# Tuning a minibinder against an MGMT family protein

The surface that this binder covers on its target, an MGMT family protein, is mostly helical. It mixes nonpolar side chains with several charged ones and includes the loop at the target's N-terminus.

Target sequence: MLIPTPALVDALMQKAPPGRLVTVEQIRERLAQDFKVDSTCPLTTGIFIRIAAEAAEEYRHMGRKNITPYWRVIKSDGSLNEKFPGGAEAQARRLKEEGHAIEPGKGKKPPRVKDFEKSLVKL

The starting design is a 93-residue minibinder: NFVIYFLAYLLAKKAPPEDALAIYQFFEENEKKLDELVKKGKSPKESAKILLEWFKKNGREVVKRIFSKSKSEKEQDEVYNKIEEKLKELANQ

Backbone model:
């Protein structure tokens, strides 16, 4: 079983151009395919995606203009990630700027991208 | 190598967002060197023992560099001890 590194997940996160999306499950599946293994560790993949996202924002604060577009990474059901920098609200704002419609959360359910399947990139 | 990525997981699990860059940079700078070191083990158990000995020598400074903004010296010691404990478990299985 593969435990990915921040750099491996970062490289896959970078493959989603503006107006497109990628899911955590797509990243896990692509890593499993690339390394010819049965599975990737599901718990650690999410942690390293968050590490790469936080690192990207810190690099932006340091002056880097082109950072890893972590806000394009969504959960498998289209939900936004409340643990990303600035929370789900900041992610939603960036996705709206890129043309996505965001359905607001209800109660404890996070916001999600409307019709997100139509926008998924092929990894 | 699995044991290096197990260390990455243990560090990342303890990190608040403000420490994320330090963890990212630590692995960007050191992953290749650590991989070459632990590859000298002829089994996963031997690789874990090699990483454990490396961590005993270097791990307090690693923890200090990563967590100095977010954790007290006591909390840093607790992180070090927990990681050392998990590496010992891996090395002895």
């Amino acid at each position: 079983m593969l435990i990915p590194t921040p750099a491996l997940v970062d490289a896959l996160m970078q493959k989603a151009p503006p107006g497109r999306l990628v899911t955590v499950e797509q990243i896990r599946e692509r890593l499993a395919q690339d390394f010819k293994v049965d599975s990737t560790c599901p718990l650690t993949t999410g942690i390293f995606i968050r590490i790469a996202a936080e690192a990207a924002e810190e690099y932006r604060h340091m002056g880097r203009k082109n950072i890893t577009p972590y806000w394009r990474v969504i959960k498998s059901d289209g939900s936004l990630n409340e643990k990303f920098p600035g929370g789900a609200e900041a992610q939603a704002r960036r996705l709206k700027e890129e043309g996505h419609a965001i359905e607001p959360g209800k109660g404890k359910k996070p916001p999600r991208v409307k019709d997100f399947e139509k926008s998924l990139v092929k990894l | 190598n699995f044991v290096i990525y197990f260390l990455a997981y243990l560090l990342a699990k303890k990190a608040p967002p403000e420490d994320a860059l330090a963890i990212y940079q630590f692995f960007e700078e050191n992953e290749k060197k650590l991989d070459e070191l632990v590859k000298k083990g002829k089994s996963p158990k031997e690789s874990a023992k090699i990483l454990l000995e490396w961590f005993k020598k270097n791990g307090r400074e690693v923890v200090k560099r990563i967590f100095s903004k977010s954790k007290s010296e006591k909390e840093q010691d607790e992180v070090y001890n927990k990681i050392e404990e998990k590496l010992k478990e891996l090395a002895n299985q």

At the outset, binder helix 1 lies against target I3, I47, F48 and I51, while helix 2 runs from target E54, E58 and Y59 toward T5, P6 and D10. All structures and outcomes here are computed predictions, not measurements. Each candidate mutates the parent sequence, meaning the best design so far.

## Candidate 1: K69->R

Does predicted binding rise after K69->R?

Result: Yes, it rises. K69, in a binder loop, has no steady partner, whereas R69 forms a salt bridge with target E58. Both are positive, so arginine's longer reach and broader charged group probably make the difference. R69 is carried forward.

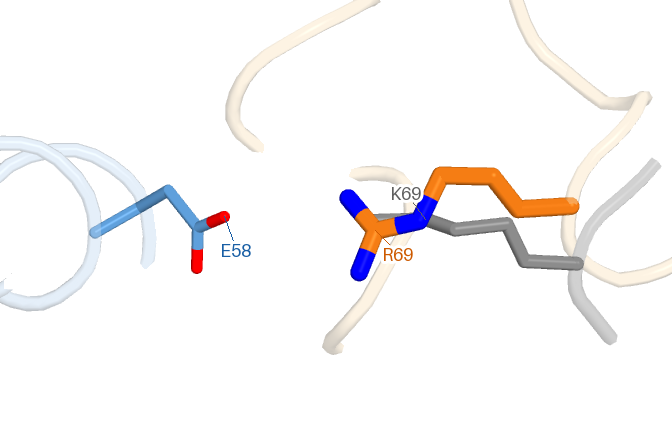
K69->R beside target E58, with the old side chain in gray, the new one in orange and the target's residues in blue. The close-ups each come from a single predicted structure, whose polar contacts are dashed; the discussion ignores those that don't recur across predictions.

## Candidate 2: A15->G/A20->F

Is the binder predicted to bind the target better with A15->G/A20->F?

Result: No, far worse. In the parent sequence, loop residue A15 grazes target R50, and A20 in helix 2 rests on target I51 and E54. The candidate cannot be placed reliably on the target. Phenylalanine may be too bulky here, or glycine may loosen the loop.

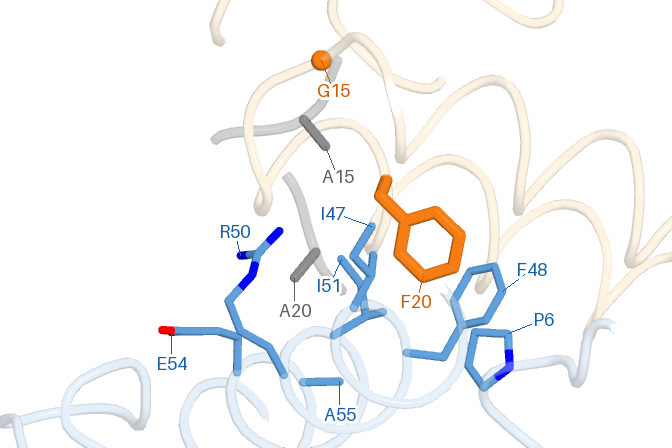
A15->G/A20->F, overlaid on the parent's pose, near target R50, I51 and E54.

## Candidate 3: Y5->F/F27->W

Is Y5->F/F27->W a gain, a loss or neutral for predicted binding?

Result: Gain. In helix 1, Y5 touches target I3, while F5 also reaches C41, L43 and T44. In helix 2, F27 has no lasting contact, but the larger W27 meets target P6 and F48. Broader nonpolar packing is a plausible cause, though neither mutation can be credited alone. Both join the parent sequence.

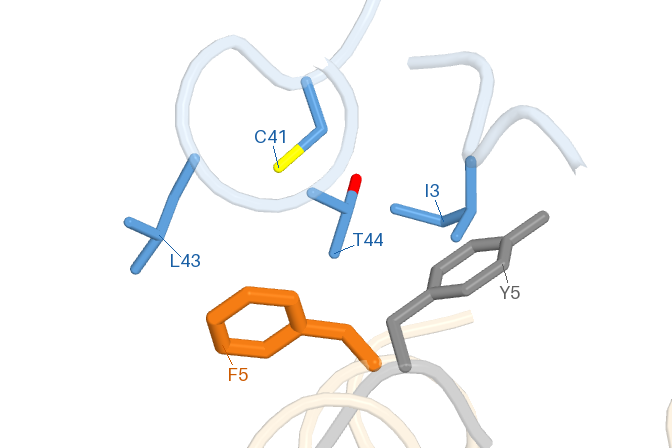
Y5->F, with the old binder overlaid on the new pose, among target I3, C41, L43 and T44.

## Candidate 4: A12->I/E31->Q

Does modelled binding rise after A12->I/E31->Q?

Result: No, it falls. A12 in helix 1 only brushes target I47. I12 presses against target I47 and I51, but binder Y9 loses its own contact with I47. Position 31 in helix 2 touches target T5 either way. Isoleucine may be displacing a useful neighbor, so a new contact need not be a net benefit.

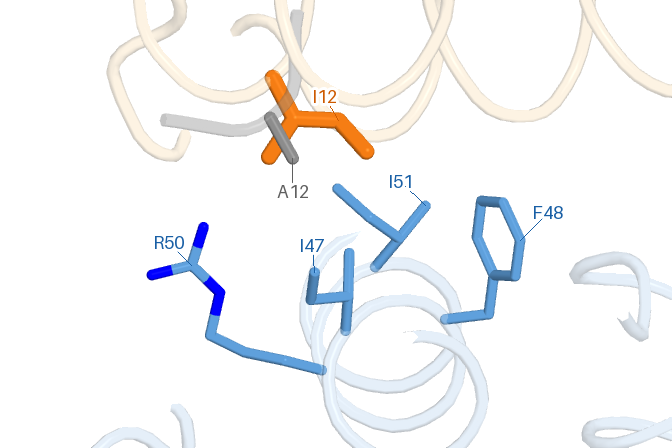
A12->I near target I47, F48, R50 and I51.

## Candidate 5: A8->M

Should we expect better binding with A8->M?

Result: No, the prediction is worse. Alanine and methionine at this helix 1 position both lie against target F48, and binder W27 even adds a contact with target T5. The contacts do not explain the decline, though the space may suit a short side chain.

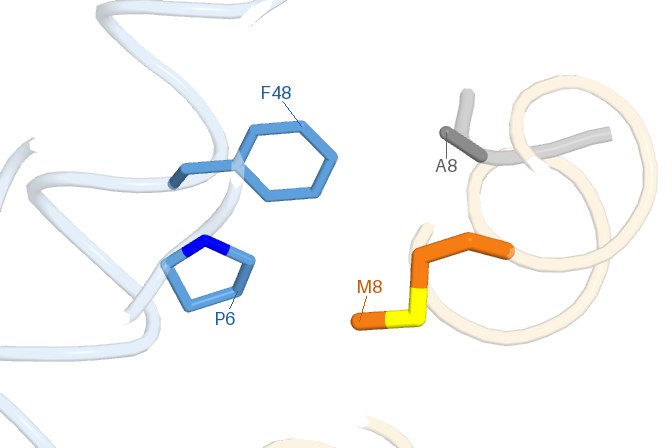
A8->M beside target P6 and F48.

## Candidate 6: L21->A

How would you label L21->A for predicted binding: gain, loss or neutral?

Result: Loss, and a large one. L21 in helix 2 sits against target A55, E58 and Y59, and A21 keeps those neighbors. Alanine presumably fills much less of the space between them, burying less nonpolar surface.

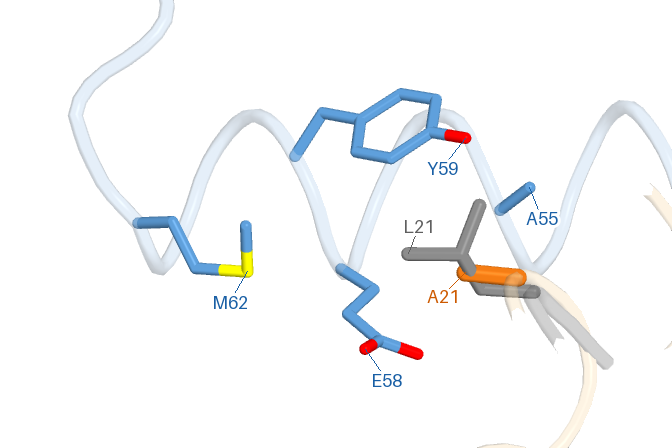
L21->A against target A55, E58, Y59 and M62.

## Candidate 7: N1->Q/Y24->L

Does computed binding rise after N1->Q/Y24->L?

Result: No, it falls steeply. N1, at the binder's tip, hardly reaches target I3. Y24 in helix 2 spans target P6, D10, I51, A52 and A55 and hydrogen-bonds to D10. The mutated binder has no dependable placement. Losing the tyrosine seems the likelier cause, but this pair cannot establish that.

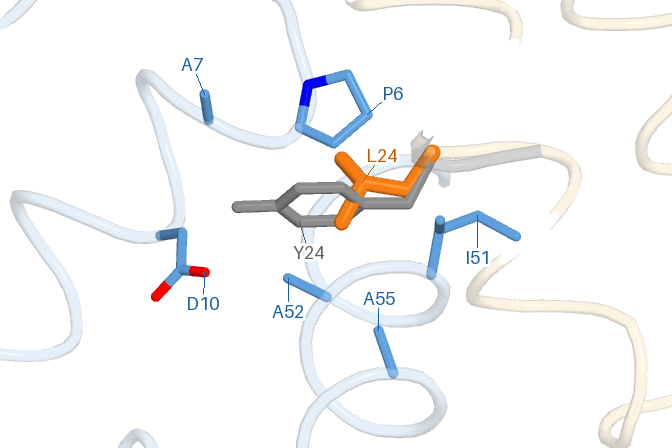
Y24->L, overlaid on the parent's pose, near target P6, D10, I51 and A55.

## Candidate 8: A20->S/L21->F

Does the binder hold the target better in the model with A20->S/L21->F?

Result: No, far worse. These helix 2 neighbors normally cover target I51 and E54 (from A20) and A55, E58 and Y59 (from L21). With both mutated, the bound arrangement becomes uncertain. A rigid ring may fit poorly in leucine's place, or serine's polarity may be unwelcome.

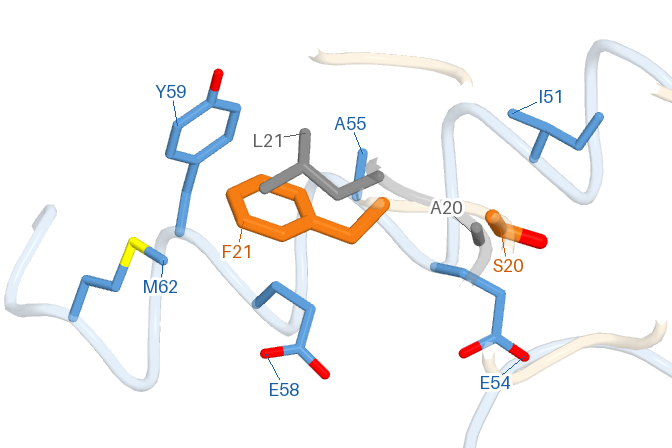
A20->S/L21->F facing target I51, E54, A55, E58 and Y59.

## Candidate 9: I23->E

Is I23->E a gain, a loss or neutral for modelled binding?

Result: A large loss. I23 in helix 2 leans on target I51, and with E23 no convincing complex emerges. Placing a carboxylate against isoleucine probably strips water from the charge without supplying a polar partner.

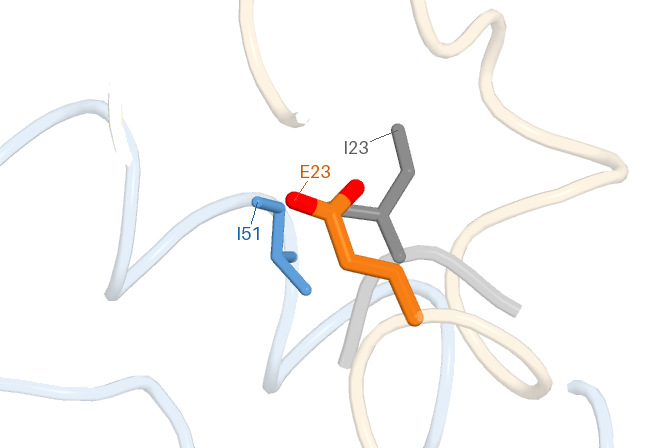
I23->E beside target I51.

## Candidate 10: F5->E/P17->K

Does predicted binding rise after F5->E/P17->K?

Result: No, it stays about flat. E5 retains phenylalanine's contacts with target I3, C41 and T44 but drops L43. In helix 2, K17 touches target E54 as P17 does, without forming a salt bridge. Both mutations may be tolerated, or their effects may cancel. Neither is kept.

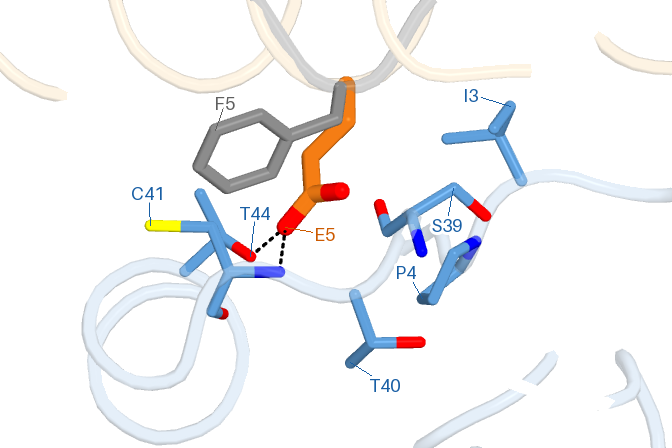
F5->E, with the old binder overlaid on the new pose, near target I3, C41 and T44.

## Candidate 11: Y24->L

Is the binder predicted to bind better with Y24->L alone?

Result: No, worse. L24 still touches target P6, D10 and A55, but loses I51, A52 and the hydrogen bond to D10. The binder shifts, bringing its F5 against target P4 and F35 and its A8 against target T5. These additions apparently cannot replace tyrosine's ring and hydroxyl. The decline is milder than when N1->Q accompanies it.

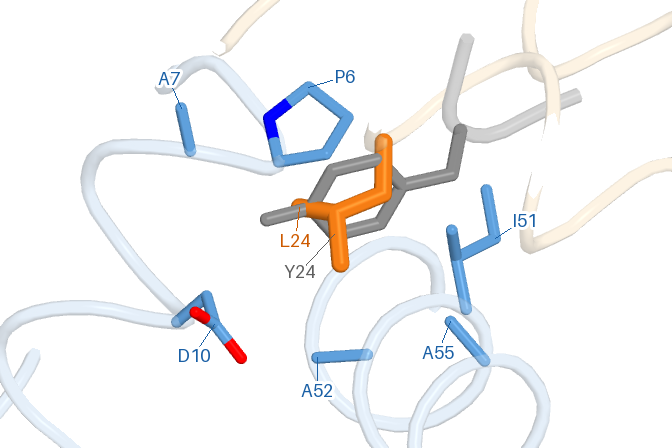
Y24->L among target P6, D10, I51, A52 and A55.

## Candidate 12: Y24->F/R69->W

Which label fits the predicted binding of Y24->F/R69->W: gain, loss or neutral?

Result: A large loss. Phenylalanine lacks the hydroxyl that Y24 offers target D10, and tryptophan lacks the charge that R69 offers target E58. The model finds no trustworthy placement. Either missing polar link could be responsible, or both.

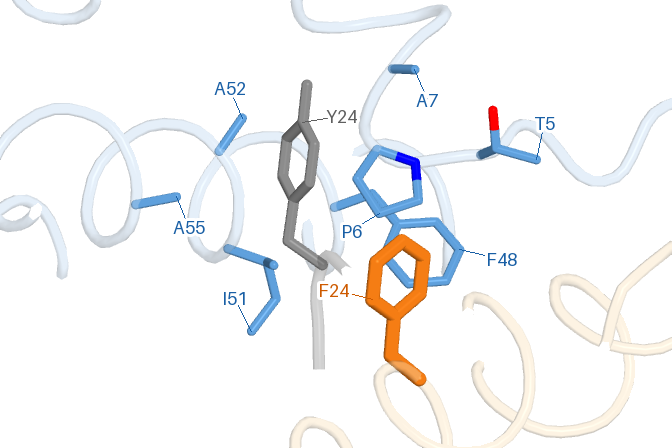
Y24->F, overlaid on the parent's pose, near target P6, I51, A52 and A55.

## Candidate 13: A20->S

Does modelled binding rise after A20->S alone?

Result: Yes, it rises. S20 preserves alanine's packing against target I51 and E54 and adds a hydrogen bond to E54. Serine seems small enough to fit while giving the acid a partner. This also points to L21->F as the likely problem in candidate 8. S20 enters the parent sequence.

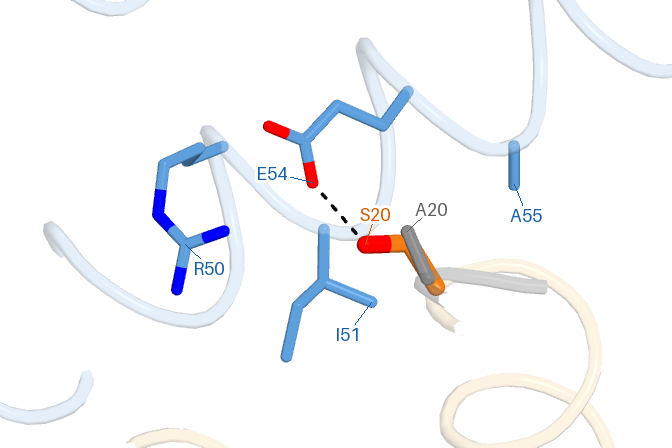
A20->S beside target R50, I51, E54 and A55.

## Candidate 14: I23->V/R69->W

Should we expect better binding with I23->V/R69->W?

Result: No, the prediction is far worse. The shorter V23 loses steady contact with target I51, and W69 gives up the salt bridge to target E58 without finding another partner. Both losses plausibly matter, in unknown proportions.

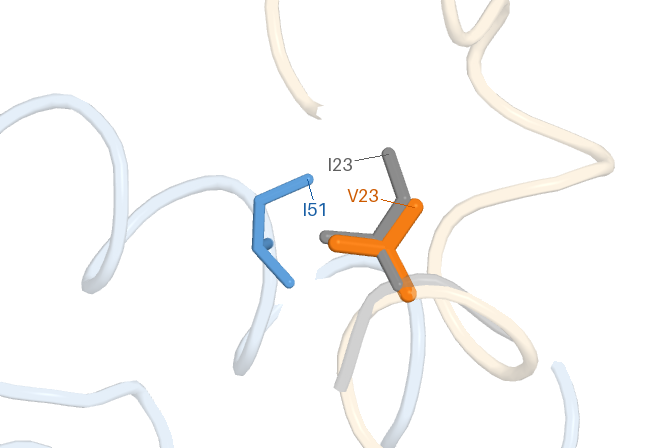
I23->V beside target I51.

## Candidate 15: E31->Q

Is E31->Q alone a gain, a loss or neutral for computed binding?

Result: Neutral. Q31 stays against target T5 and adds a hydrogen bond to the backbone of target P4, while binder Y9 loses touch with target L43. These changes may offset each other, and E31 stays. The result suggests that A12->I is the costly mutation in candidate 4.

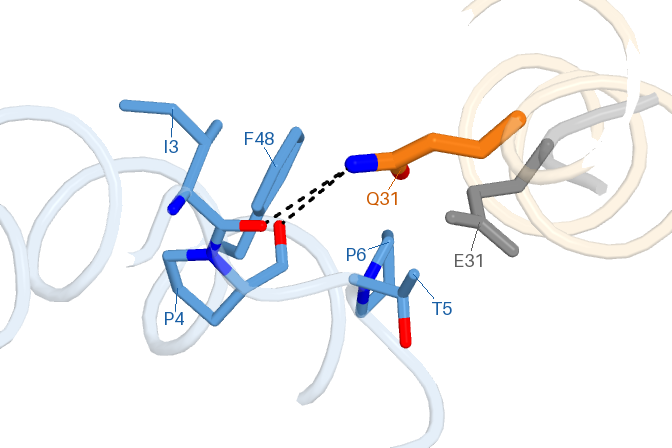
E31->Q near target P4, T5 and P6.

## Candidate 16: F5->M

Does predicted binding rise after F5->M?

Result: No, it falls. M5 keeps target I3 and T44 and picks up P4, but loses C41 and L43. Since glutamate retains target C41 in the neutral candidate 10, where this side chain sits may matter more than how nonpolar it is, although P17->K clouds that comparison.

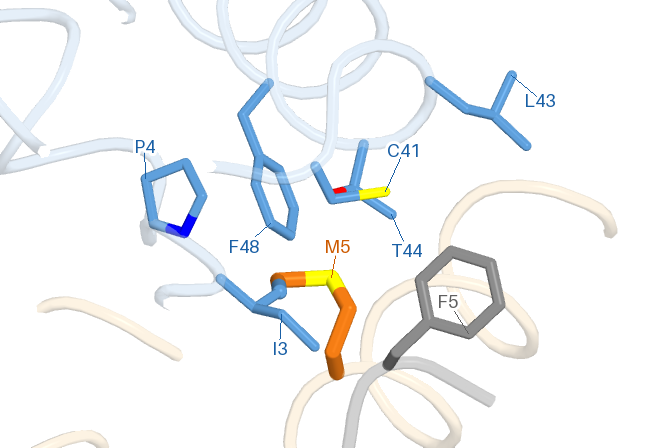
F5->M among target I3, P4, C41, L43 and T44.

## Candidate 17: N1->Q/A8->S

Is the binder predicted to bind better with N1->Q/A8->S?

Result: Yes, better. Where N1 only skims target I3, the longer Q1 rests against it and hydrogen-bonds to its backbone. S8 keeps alanine's contact with target F48. The new bond is a tempting explanation, but neither mutation is tested alone. Both are carried forward.

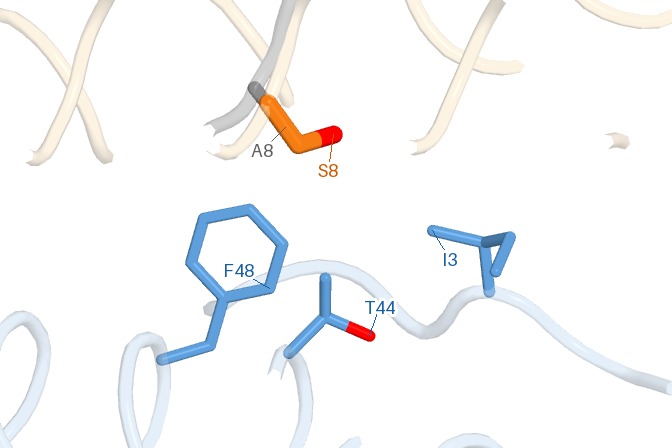
A8->S near target I3, T44 and F48.

## Candidate 18: Y24->L/E31->Q

How would you label Y24->L/E31->Q for predicted binding: gain, loss or neutral?

Result: Loss. L24 gives up tyrosine's contact with target A52 and its hydrogen bond to D10. Q31 still touches target T5, now hydrogen-bonds to it, and reaches target L8.

The binder shifts: Y9 gains target T44, A12 gains target F48, and Q25 hydrogen-bonds to target Y59. Meanwhile F5 leaves target C41 and L43, and W27 leaves target F48. The earlier single mutations suggest that Y24->L drives the decline.

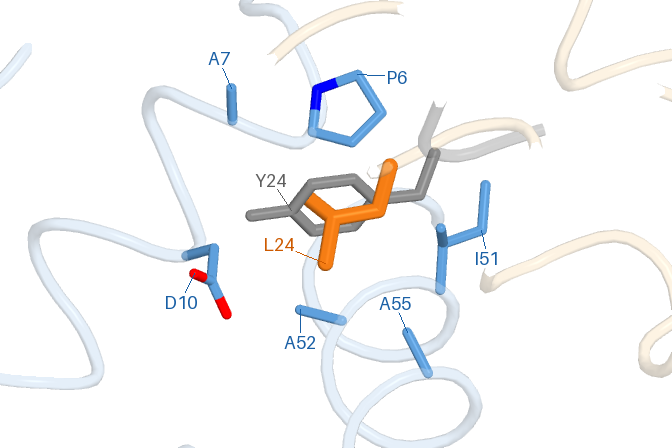
Y24->L beside target P6, A7, D10, A52 and A55.

## The resulting design

The best design is candidate 17, which carries N1->Q/Y5->F/A8->S/A20->S/F27->W/K69->R. It is predicted to bind far better than the starting design, and its interface is modelled with confidence.

Final sequence: QFVIFFLSYLLAKKAPPEDSLAIYQFWEENEKKLDELVKKGKSPKESAKILLEWFKKNGREVVKRIFSRSKSEKEQDEVYNKIEEKLKELANQ

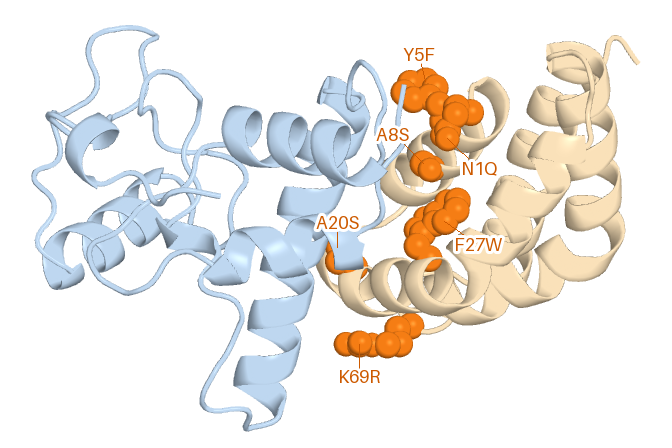
The final complex, with the target in pale blue, the binder in pale orange and the side chains that differ from the start as orange spheres.

## What this target wants from a binder

The predictions favor an interface built around binder helix 2. They favor leucine at 21 against target A55, E58 and Y59, isoleucine at 23 against target I51, and tyrosine at 24 to combine broad packing with a hydrogen bond to target D10. The target's other acids offer gains that single mutations support: serine at binder position 20 for target E54, and arginine at 69 for target E58.

Toward the target's N-terminus and its F48, the predictions favor binder Q1, F5, a small residue at 8, and W27. These gains come in pairs, so individual credit is less certain. Position 31 accepts either glutamate or glutamine.

The predictions argue against shrinking binder L21, putting an acid at 23, replacing Y24 with leucine, or using methionine at 5 or 8. Paired mutations also cast doubt on extra bulk at 12 or 20, phenylalanine at 21, valine at 23 and tryptophan at 69. Overall, they favor adding contacts in ways that leave the existing packing in place.